Reading an antibody interface one edit at a time: VH and VL against an aminopeptidase P family domain

Target, an aminopeptidase P family N-terminal domain-containing protein from a Mesorhizobium bacterium: MNEPTNSGMDFPVEEYRTRLQRTQEEMAKHDLPVLLLHQPENIQYLTGLDSGAGFFSYHAVAVPSHGDPVLILRDVEIPAAHVTSWVRSHTSYA
Starting antibody Fv, VH then VL: VH: EVQLVESGGGLVQPGGSLRLSCAASGFSLNSSTMHWVRQAPGKGLEWVAYIIPEFGITSYADSVKGRFTISADTSKNTAYLQMNSLRAEDTAVYYCARRRFEILEDFDDDDYPADDYWGQGTLVTVSS VL: DIQMTQSPSSLSASVGDRVTITCRASQSVYYSLAWYQQKPGKAPKLLIYSATKLESGVPSRFSGSRSGTDFTLTISSLQPEDFATYYCQQRYYPPFTFGQGTKVEIK

Predicted starting complex, target first:
Amino acid sequence: MNEPTNSGMDFPVEEYRTRLQRTQEEMAKHDLPVLLLHQPENIQYLTGLDSGAGFFSYHAVAVPSHGDPVLILRDVEIPAAHVTSWVRSHTSYA
Amino acid sequence: EVQLVESGGGLVQPGGSLRLSCAASGFSLNSSTMHWVRQAPGKGLEWVAYIIPEFGITSYADSVKGRFTISADTSKNTAYLQMNSLRAEDTAVYYCARRRFEILEDFDDDDYPADDYWGQGTLVTVSS
Amino acid sequence: DIQMTQSPSSLSASVGDRVTITCRASQSVYYSLAWYQQKPGKAPKLLIYSATKLESGVPSRFSGSRSGTDFTLTISSLQPEDFATYYCQQRYYPPFTFGQGTKVEIK
Repeated sequence: MNEPTNSGMDFPVEEYRTRLQRTQEEMAKHDLPVLLLHQPENIQYLTGLDSGAGFFSYHAVAVPSHGDPVLILRDVEIPAAHVTSWVRSHTSYA
Repeated sequence: EVQLVESGGGLVQPGGSLRLSCAASGFSLNSSTMHWVRQAPGKGLEWVAYIIPEFGITSYADSVKGRFTISADTSKNTAYLQMNSLRAEDTAVYYCARRRFEILEDFDDDDYPADDYWGQGTLVTVSS
Repeated sequence: DIQMTQSPSSLSASVGDRVTITCRASQSVYYSLAWYQQKPGKAPKLLIYSATKLESGVPSRFSGSRSGTDFTLTISSLQPEDFATYYCQQRYYPPFTFGQGTKVEIK
């Protein structure tokens, strides 16, 4: 259970982790403790998430200055998120 | 205006426990990283732990890992530090501190103003 | 852990002097560095954030600079209220370590 699923992912986990590291380095150039991304293309770029759902723009990802990002999405979207995204941390809402 | 008030310090025997509170007013914990920083008498500052309450992200200094637990109750706008298995070297003034974060989509040239605040500190003495 | 090596440990200076305090990170922390002032019995006060940016309400005689992993706090003309202990802190990667401090004393 420690391995992200590869089914549905556009790239290997290593590619997303490289993107994450580069993002966190850029955050440090600006001294940012957290980056909150709302744009679907930015979310997909870092996390692979592709829900495809026509829900509100409440899809977000919180990127801390270190460690894994946290997905912000509805409870009902979590199973689908695990198909396309390598990220396993989430804050969910009804 | 903005205020952080620590409480819960006191005298405790080695092996004992204390719970520190950091009550915040004038801002929301949901826009904050909350830190505990301690200072032993006559010594420098030592970072202890932090929490990002909105996302449940925590981290600890190695010296306290496994013994201390940071938490937050956003409905009470209060952060906590549960300190277990206390040792004499944990004797210090414990400060809580807040660092604001902004919701940002990109890194364009804008300044991100600091909005750091520190409480007055609460003394923890671990002694027989 | 990222070590922050601060120098000098103490210095004596007169009002009006230019004071320079340095902090070296054991690895890159980019611009994620802060400087604090602390007076006896008080909490630390933020002076400089993002390595070079002056906090609101802090006098312009304080400035910060970065060259790679070397960071400098400068007080251009020391005032009586500036006698205190100064700390750097890296904010890049936990543990968010402080330098050991620099005590600035009246000569």

All structures and outcomes here are computed, not measured in a laboratory. Residues are numbered sequentially along each chain.

The site on the target combines a greasy strand (V34, L35, L36, L37, with A62, P64, V70 and I72 nearby) with a polar edge formed by the helix around E25 to H30 and the loop residue D31. VH covers the strand: F55 and I57 in CDR-H2 and F101, I103 and L104 in CDR-H3 supply nonpolar surface, F107 reaches M27 and L35, and E105 bonds near H38 and N42. VH R99 pairs with D31. VL covers the edge: Y30, Y31 and S32 in CDR-L1 meet the helix, S50 in CDR-L2 holds D31, and Y92, Y93 and P94 in CDR-L3 lie near A28 and H66.

Each mutant below is compared with the template, the best design so far. The starting Fv is the first template.

Mutant 1 carries VL R91Q in CDR-L3, trading a positive charge for a neutral polar group. Does the charge matter here?

Result: The modelled interface deteriorates, and the template stays. Both R91 and Q91 have only a marginal contact with target D31. One likely reason is that arginine's charge suits the acidic D31 even at the fringe. Elsewhere, VH R99 loses P33, and VH E105 loses L37 and its bond to the H38 backbone.

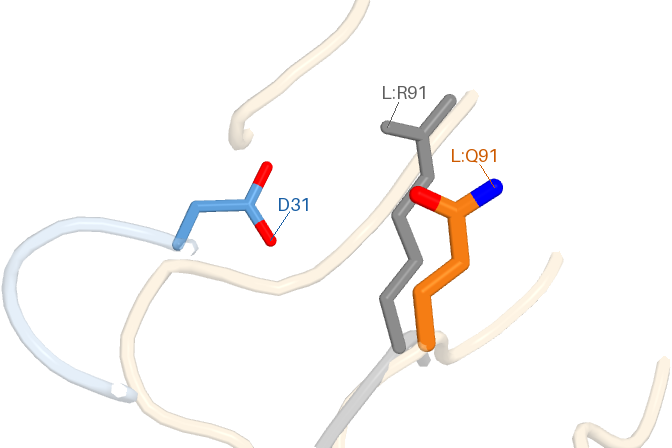
Close-up of VL R91Q, with the old side chain gray, the new one orange and target residue D31 blue. The close-ups each come from a single predicted structure, whose polar contacts are dashed; the text counts only contacts that most of the models share.

Mutant 2 carries VH E102K in CDR-H3, reversing a charge. Does the sign matter at this position?

Result: The calculation is indifferent, and the template stays. E102 only grazes target V34, and K102 does the same. V34 is uncharged, so it probably gives neither side chain an advantage.

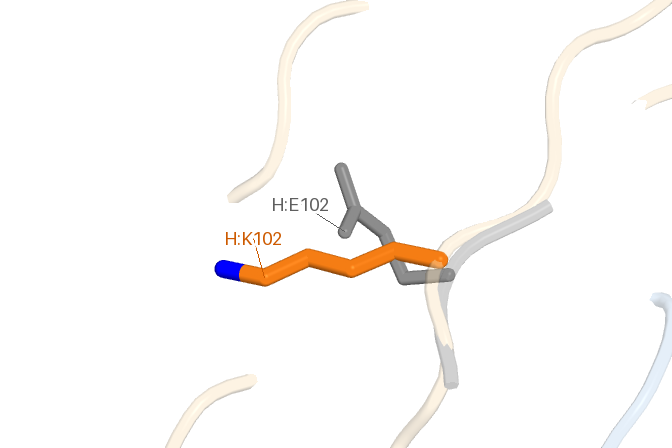
Close-up of VH E102K; no target residue is close enough to be drawn.

Mutant 3 carries VL Y30F in CDR-L1, removing a hydroxyl and keeping the ring. Is the hydroxyl needed?

Result: No clear change is predicted, so Y30 remains in the template. Both rings lie against target E25, A28 and K29. The hydroxyl makes no listed bond to the target, which may be why its removal costs so little. VH Y50 does lose its contact with H66.

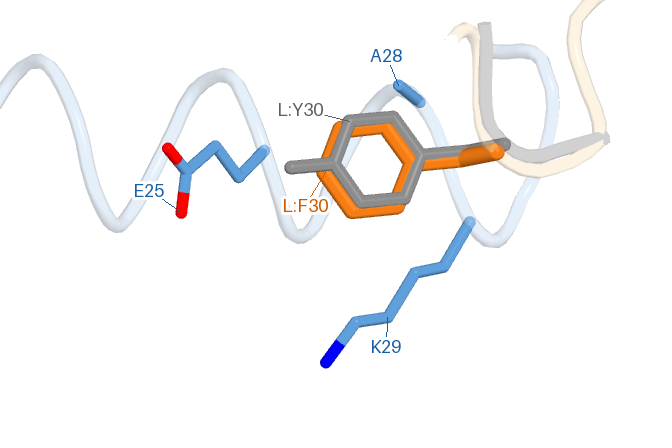
Close-up of VL Y30F, with target residues E25, A28 and K29.

Mutant 4 carries VH F101H in CDR-H3, exchanging one aromatic ring for a smaller, more polar one. Can histidine stand in for phenylalanine?

Result: The edit is predicted to be neutral, and the template keeps F101. The phenylalanine touches target P33 and V34; the histidine keeps only V34. Perhaps an aromatic ring against V34 is enough here.

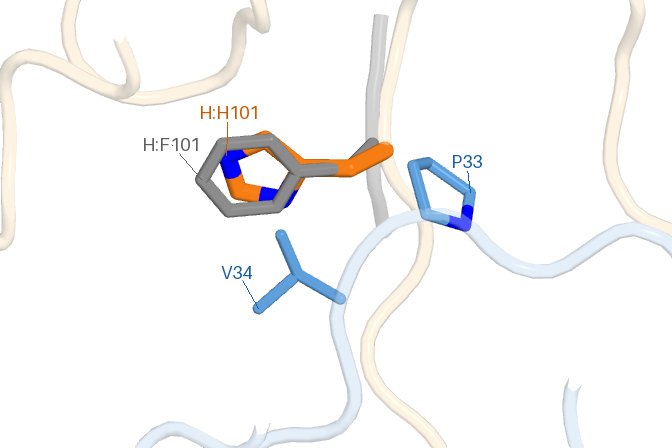
Close-up of VH F101H, with target residues P33 and V34.

Mutant 5 carries VL S50N in CDR-L2, replacing a small polar side chain with a longer one. Does the extra reach help?

Result: The edit is predicted to stabilize the complex, and N50 enters the template. S50 bonds to target D31 through both its backbone and its side chain. N50 keeps the backbone bond, while its side chain now bonds to the K29 backbone and touches H30. The larger amide probably lets one residue serve more of this polar edge. VL R91 also gains a salt bridge with D31, though VH F55 loses L36 and VH F101 loses P33.

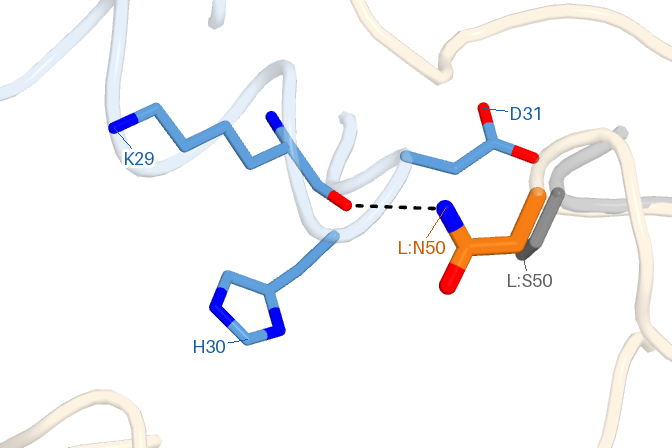
Close-up of VL S50N, with target residues K29, H30 and D31.

Mutant 6 combines VH E105R and VH Y112F in CDR-H3 with VL R91P in CDR-L3. Can the interface absorb all three?

Result: The calculation strongly disfavors the combination, and the template is unchanged. In the template, E105 bonds to the backbones of target H38 and Q39 and to N42, Y112 bonds to the H30 backbone, and R91 pairs with D31. The model cannot place the mutant reliably, so its new contacts are unknown. R91P does remove a charge facing D31, but the three effects cannot be separated.

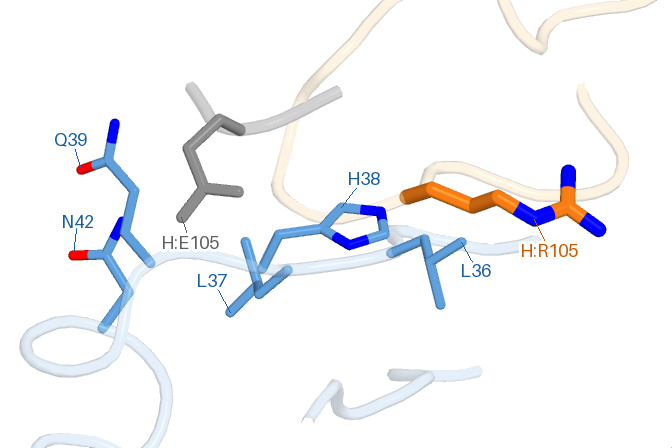
Close-up of VH E105R, laid onto the earlier design's pose, with target residues L36, L37, H38, Q39 and N42.

Mutant 7 carries VL P94L in CDR-L3, swapping a rigid nonpolar residue for a flexible one. Does leucine serve as well?

Result: A predicted loss, so P94 stays in the template. Both side chains touch target H66. Elsewhere the changes are mixed: VH E105 loses Q39 and VH R99 loses P33, while VH F55 gains V34 and VH L104 gains a backbone bond with L36. These contacts do not settle why the mutant falls behind.

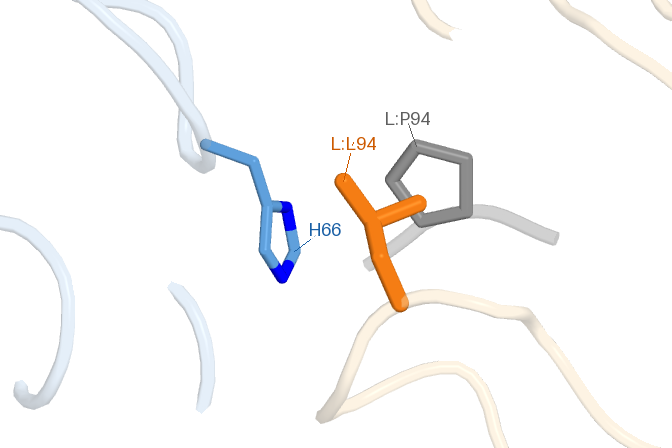
Close-up of VL P94L, with target residue H66.

Mutant 8 combines VH F55I in CDR-H2 with VH F101L and VH Y112K in CDR-H3. Can aliphatic and charged side chains replace three aromatic ones?

Result: The modelled interface deteriorates, and the template stays. I55 keeps target A62 but exchanges I72 for V70, and L101 keeps V34. K112 has no steady contact, whereas Y112 touches H30 and L32 and bonds to the H30 backbone. Losing that aromatic contact may contribute, but the trial does not isolate any one edit.

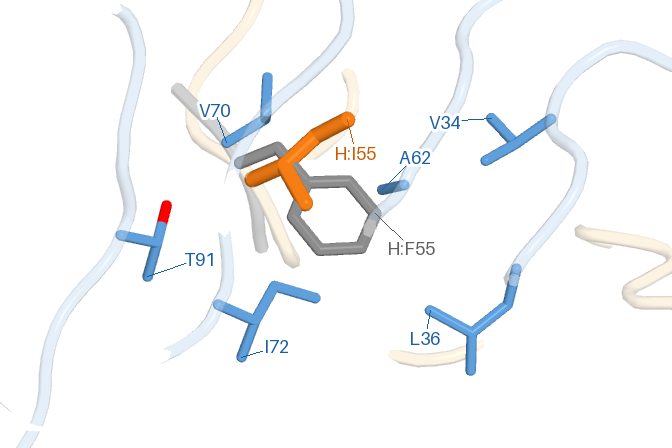
Close-up of VH F55I, with target residues V34, L36, A62, V70, I72 and T91.

Mutant 9 carries VH R99L in CDR-H3, replacing a charged side chain with a greasy one. Can nonpolar contact make up for the charge?

Result: The edit is predicted to destabilize the complex by a large margin, so the template keeps R99. R99 forms a salt bridge with target D31, bonds to its backbone and touches P33. Leucine cannot form the salt bridge, which is the likeliest reason for the drop. The model finds no dependable placement for the mutant.

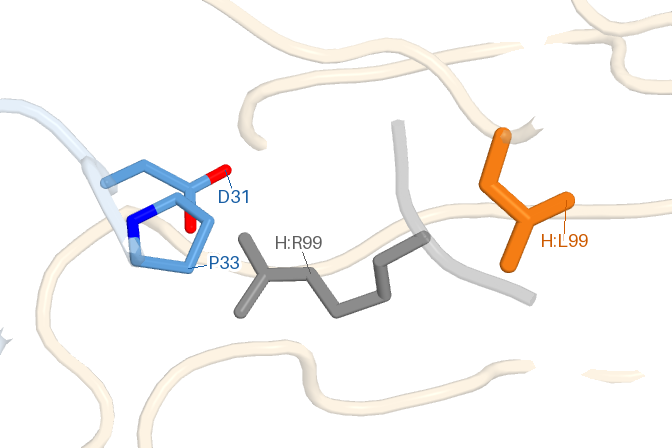
Close-up of VH R99L, with target residues D31 and P33.

Mutant 10 carries VH E105D in CDR-H3, keeping the acid but shortening the side chain. Is the length important?

Result: The calculation sees little difference, and E105 remains. D105 keeps its contact with target H38 and the bond to that residue's backbone, but loses L37, Q39 and N42. Retaining the negative charge may help, yet the contacts alone do not explain why so much can go at so little predicted cost.

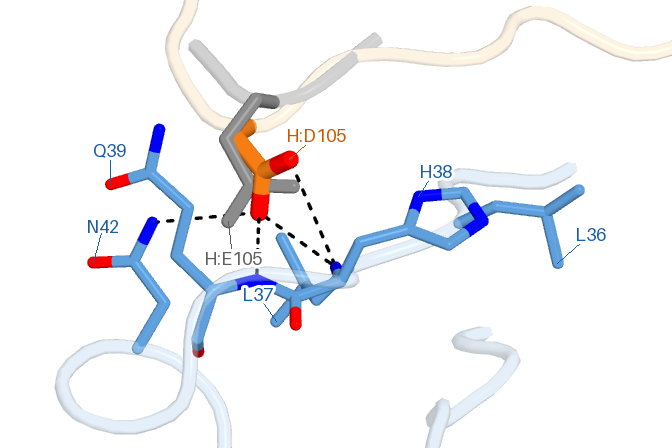
Close-up of VH E105D, with target residues L36, L37, H38, Q39 and N42.

Mutant 11 carries VL N50H in CDR-L2, putting an aromatic ring in place of an amide. Does the ring suit this spot?

Result: Histidine is disfavored by the calculation, and N50 stays. H50 still touches target H30 and D31, but both of N50's hydrogen bonds, to the K29 backbone and to D31, are gone. Their loss probably outweighs the contact that remains. VH F55 regains V34 and L36, while VH E105 loses Q39 and N42.

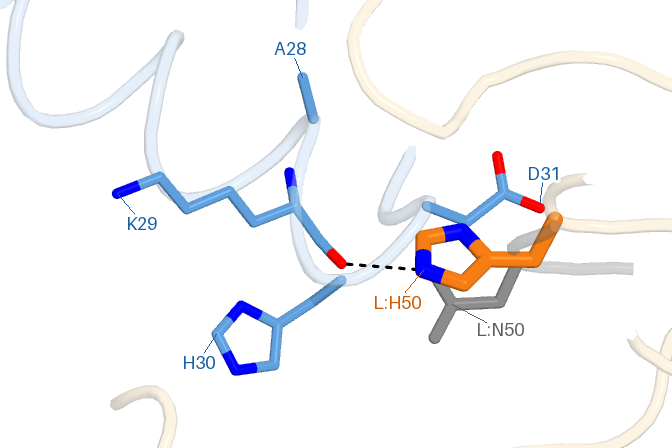
Close-up of VL N50H, with target residues A28, K29, H30 and D31.

Mutant 12 carries VH F101L in CDR-H3, this time alone. Is a nonpolar side chain without a ring sufficient?

Result: A large predicted loss; the template keeps F101. F101 rests on target V34, and the model cannot place the L101 mutant with confidence. Since histidine is tolerated here, aromaticity may matter more than greasiness. A doubt remains: in mutant 8, L101 keeps V34 and the predicted loss is smaller.

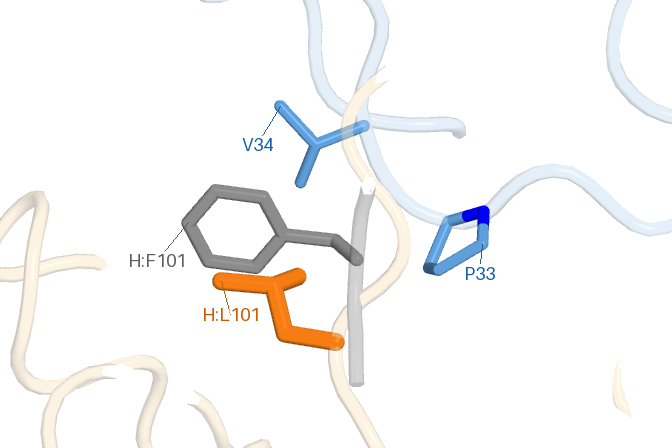
Close-up of VH F101L, with target residues P33 and V34.

Mutant 13 combines VL S32G in CDR-L1, VL N50S in CDR-L2 and VL Y92G in CDR-L3. Can the light chain work with smaller side chains?

Result: The combination is predicted to weaken binding, and the template stays. G32 loses both bonds to target A28 and keeps only slight contact. S50 returns to bonding D31 alone, giving up K29. G92 gives up A28 but gains a backbone bond to S65. Less side chain probably means less grip on the helix, though no single edit can be blamed.

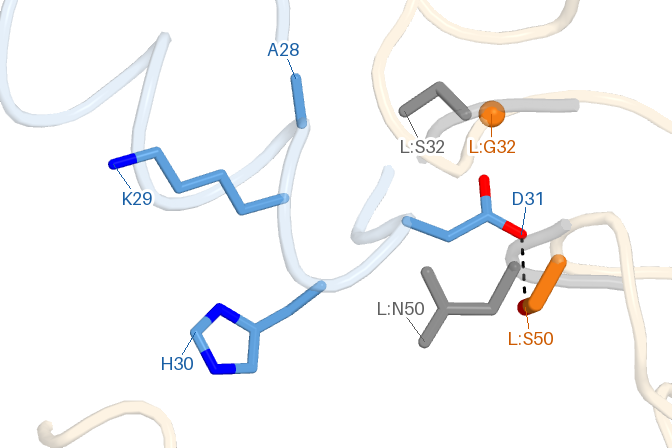
Close-up of VL N50S and VL S32G, with target residues A28, K29, H30 and D31.

Mutant 14 carries VL Y31L in CDR-L1, replacing an aromatic side chain with an aliphatic one. Does the ring earn its place?

Result: The modelled interface improves, and L31 joins N50 in the template. Y31 and L31 have the same listed contacts: a backbone-to-backbone bond with target A28 and packing against K29. The bond does not rely on the side chain, which may be why the swap is allowed, but the contacts do not explain the gain.

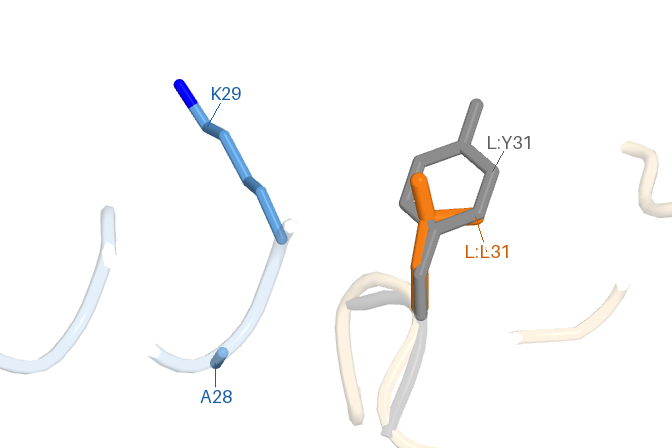
Close-up of VL Y31L, with target residues A28 and K29.

Mutant 15 combines VH Y112N in CDR-H3, VL S32A in CDR-L1 and VL P94N in CDR-L3. Can these three positions change together?

Result: The complex is predicted to be heavily destabilized, and the template stands. Y112 touches target H30 and L32, S32 bonds to A28 and touches D31, and P94 rests on H66. Alanine cannot replace the serine side chain's bond, a plausible part of the loss. The model gives no trustworthy placement, and the edits' shares remain unknown.

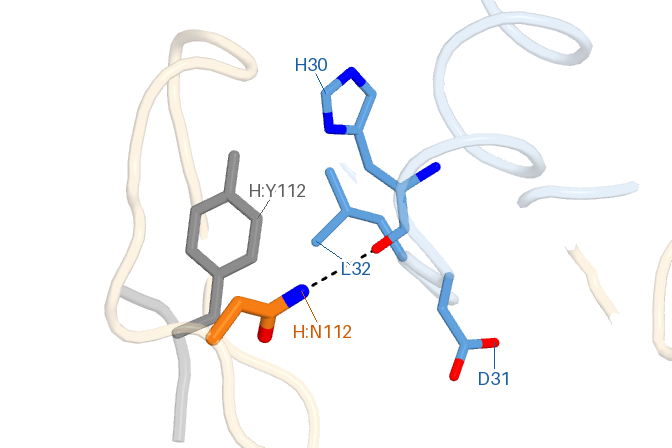
Close-up of VH Y112N, with target residues H30, D31 and L32.

Mutant 16 carries VH L104I in CDR-H3, exchanging two nonpolar side chains of equal size. Does the branching matter?

Result: Predicted binding is essentially unchanged, so the template keeps L104. L104 touches target L32; I104 touches L32 and L35. Both are greasy against a greasy surface, which probably explains the small effect.

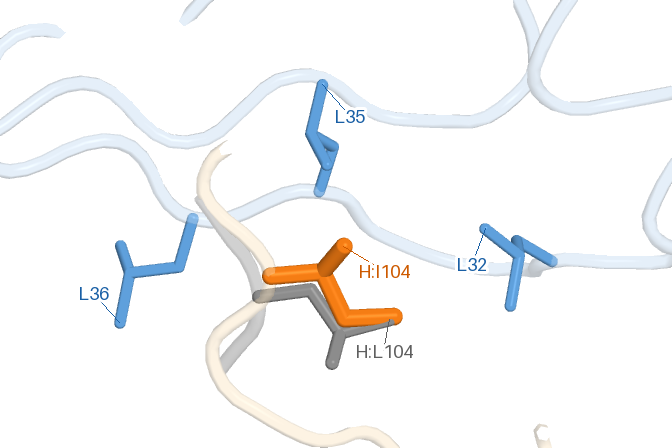
Close-up of VH L104I, with target residues L32, L35 and L36.

Mutant 17 combines VH L104I with VL Y92K and VL Y93E, both in CDR-L3. What happens when the isoleucine comes with two new charges?

Result: The combination is favored by the calculation, and all three edits enter the template. I104 again touches target L32 and L35. K92 keeps A28 and adds a backbone bond to S65, while E93 still rests on H66. Because L104I alone is neutral, the gain probably depends on the light-chain pair, whose members are not tested separately.

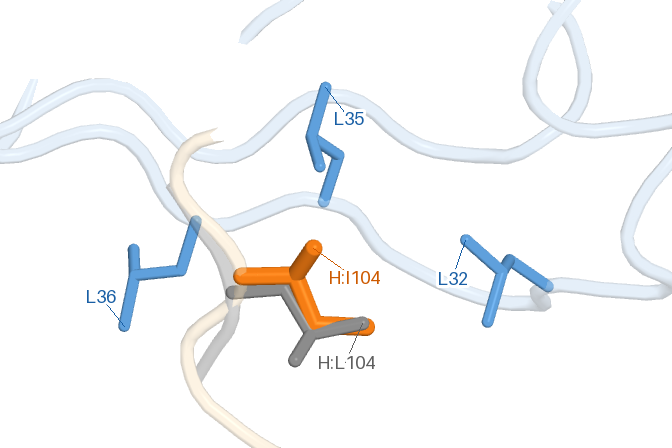
Close-up of VH L104I in the triple mutant, with target residues L32, L35 and L36.

Mutant 18 carries VL K92R in CDR-L3, exchanging one positive side chain for another. Does arginine do more than lysine?

Result: The two are predicted to be equivalent, and K92 stays. Both touch target A28 and make the backbone bond to S65. Their shared charge and matching contacts fit the lack of change.

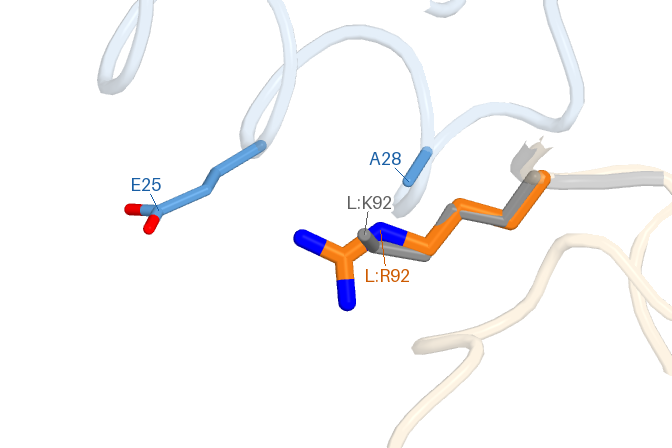
Close-up of VL K92R, with target residues E25 and A28.

The last template is the overall best. It carries VH L104I and VL Y31L, S50N, Y92K and Y93E, and is predicted to be far better than the start, with moderate confidence in its modelled interface.

Final Fv, VH then VL: VH: EVQLVESGGGLVQPGGSLRLSCAASGFSLNSSTMHWVRQAPGKGLEWVAYIIPEFGITSYADSVKGRFTISADTSKNTAYLQMNSLRAEDTAVYYCARRRFEIIEDFDDDDYPADDYWGQGTLVTVSS VL: DIQMTQSPSSLSASVGDRVTITCRASQSVYLSLAWYQQKPGKAPKLLIYNATKLESGVPSRFSGSRSGTDFTLTISSLQPEDFATYYCQQRKEPPFTFGQGTKVEIK

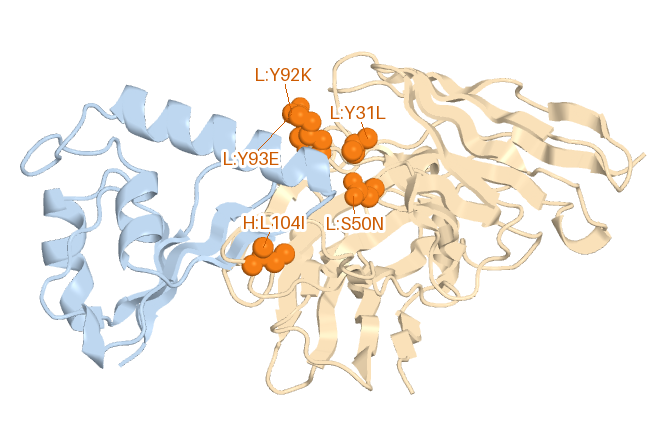
The whole final complex, with the target pale blue, the binder pale orange and the side chains that differ from the start shown as orange spheres.

What does this target want from a binder? The predictions favor positive charge facing D31. VH R99 is the clearest case, since leucine there is very costly; VL R91 also matters, since even glutamine is worse. At VL 50, asparagine is preferred to serine and histidine, consistent with its bonds to both K29 and D31.

Against the strand, the predictions favor nonpolar side chains. VH 104 accepts leucine or isoleucine. VH 101 seems to want an aromatic ring, as histidine is tolerated and leucine alone is not. VH I52, F55, I57, I103 and F107 cover much of the remaining greasy surface, but no trial tests them singly. At VH 105, an acid of either length is acceptable; arginine appears only in a failing combination.

Along the helix, VL 30 needs its ring more clearly than its hydroxyl, though only aromatic residues are tried. VL 31 favors leucine over tyrosine. VL S32 is best kept, with some doubt, because its replacements come only in groups. Lysine or arginine suits VL 92, glutamate at VL 93 is supported only as part of a combination, and proline is preferred to leucine at VL 94.

The predictions advise against removing charge near D31, shrinking several light-chain contacts at once, or changing VH Y112 together with other contact residues. A preserved contact is no guarantee: P94L keeps H66 and still loses ground.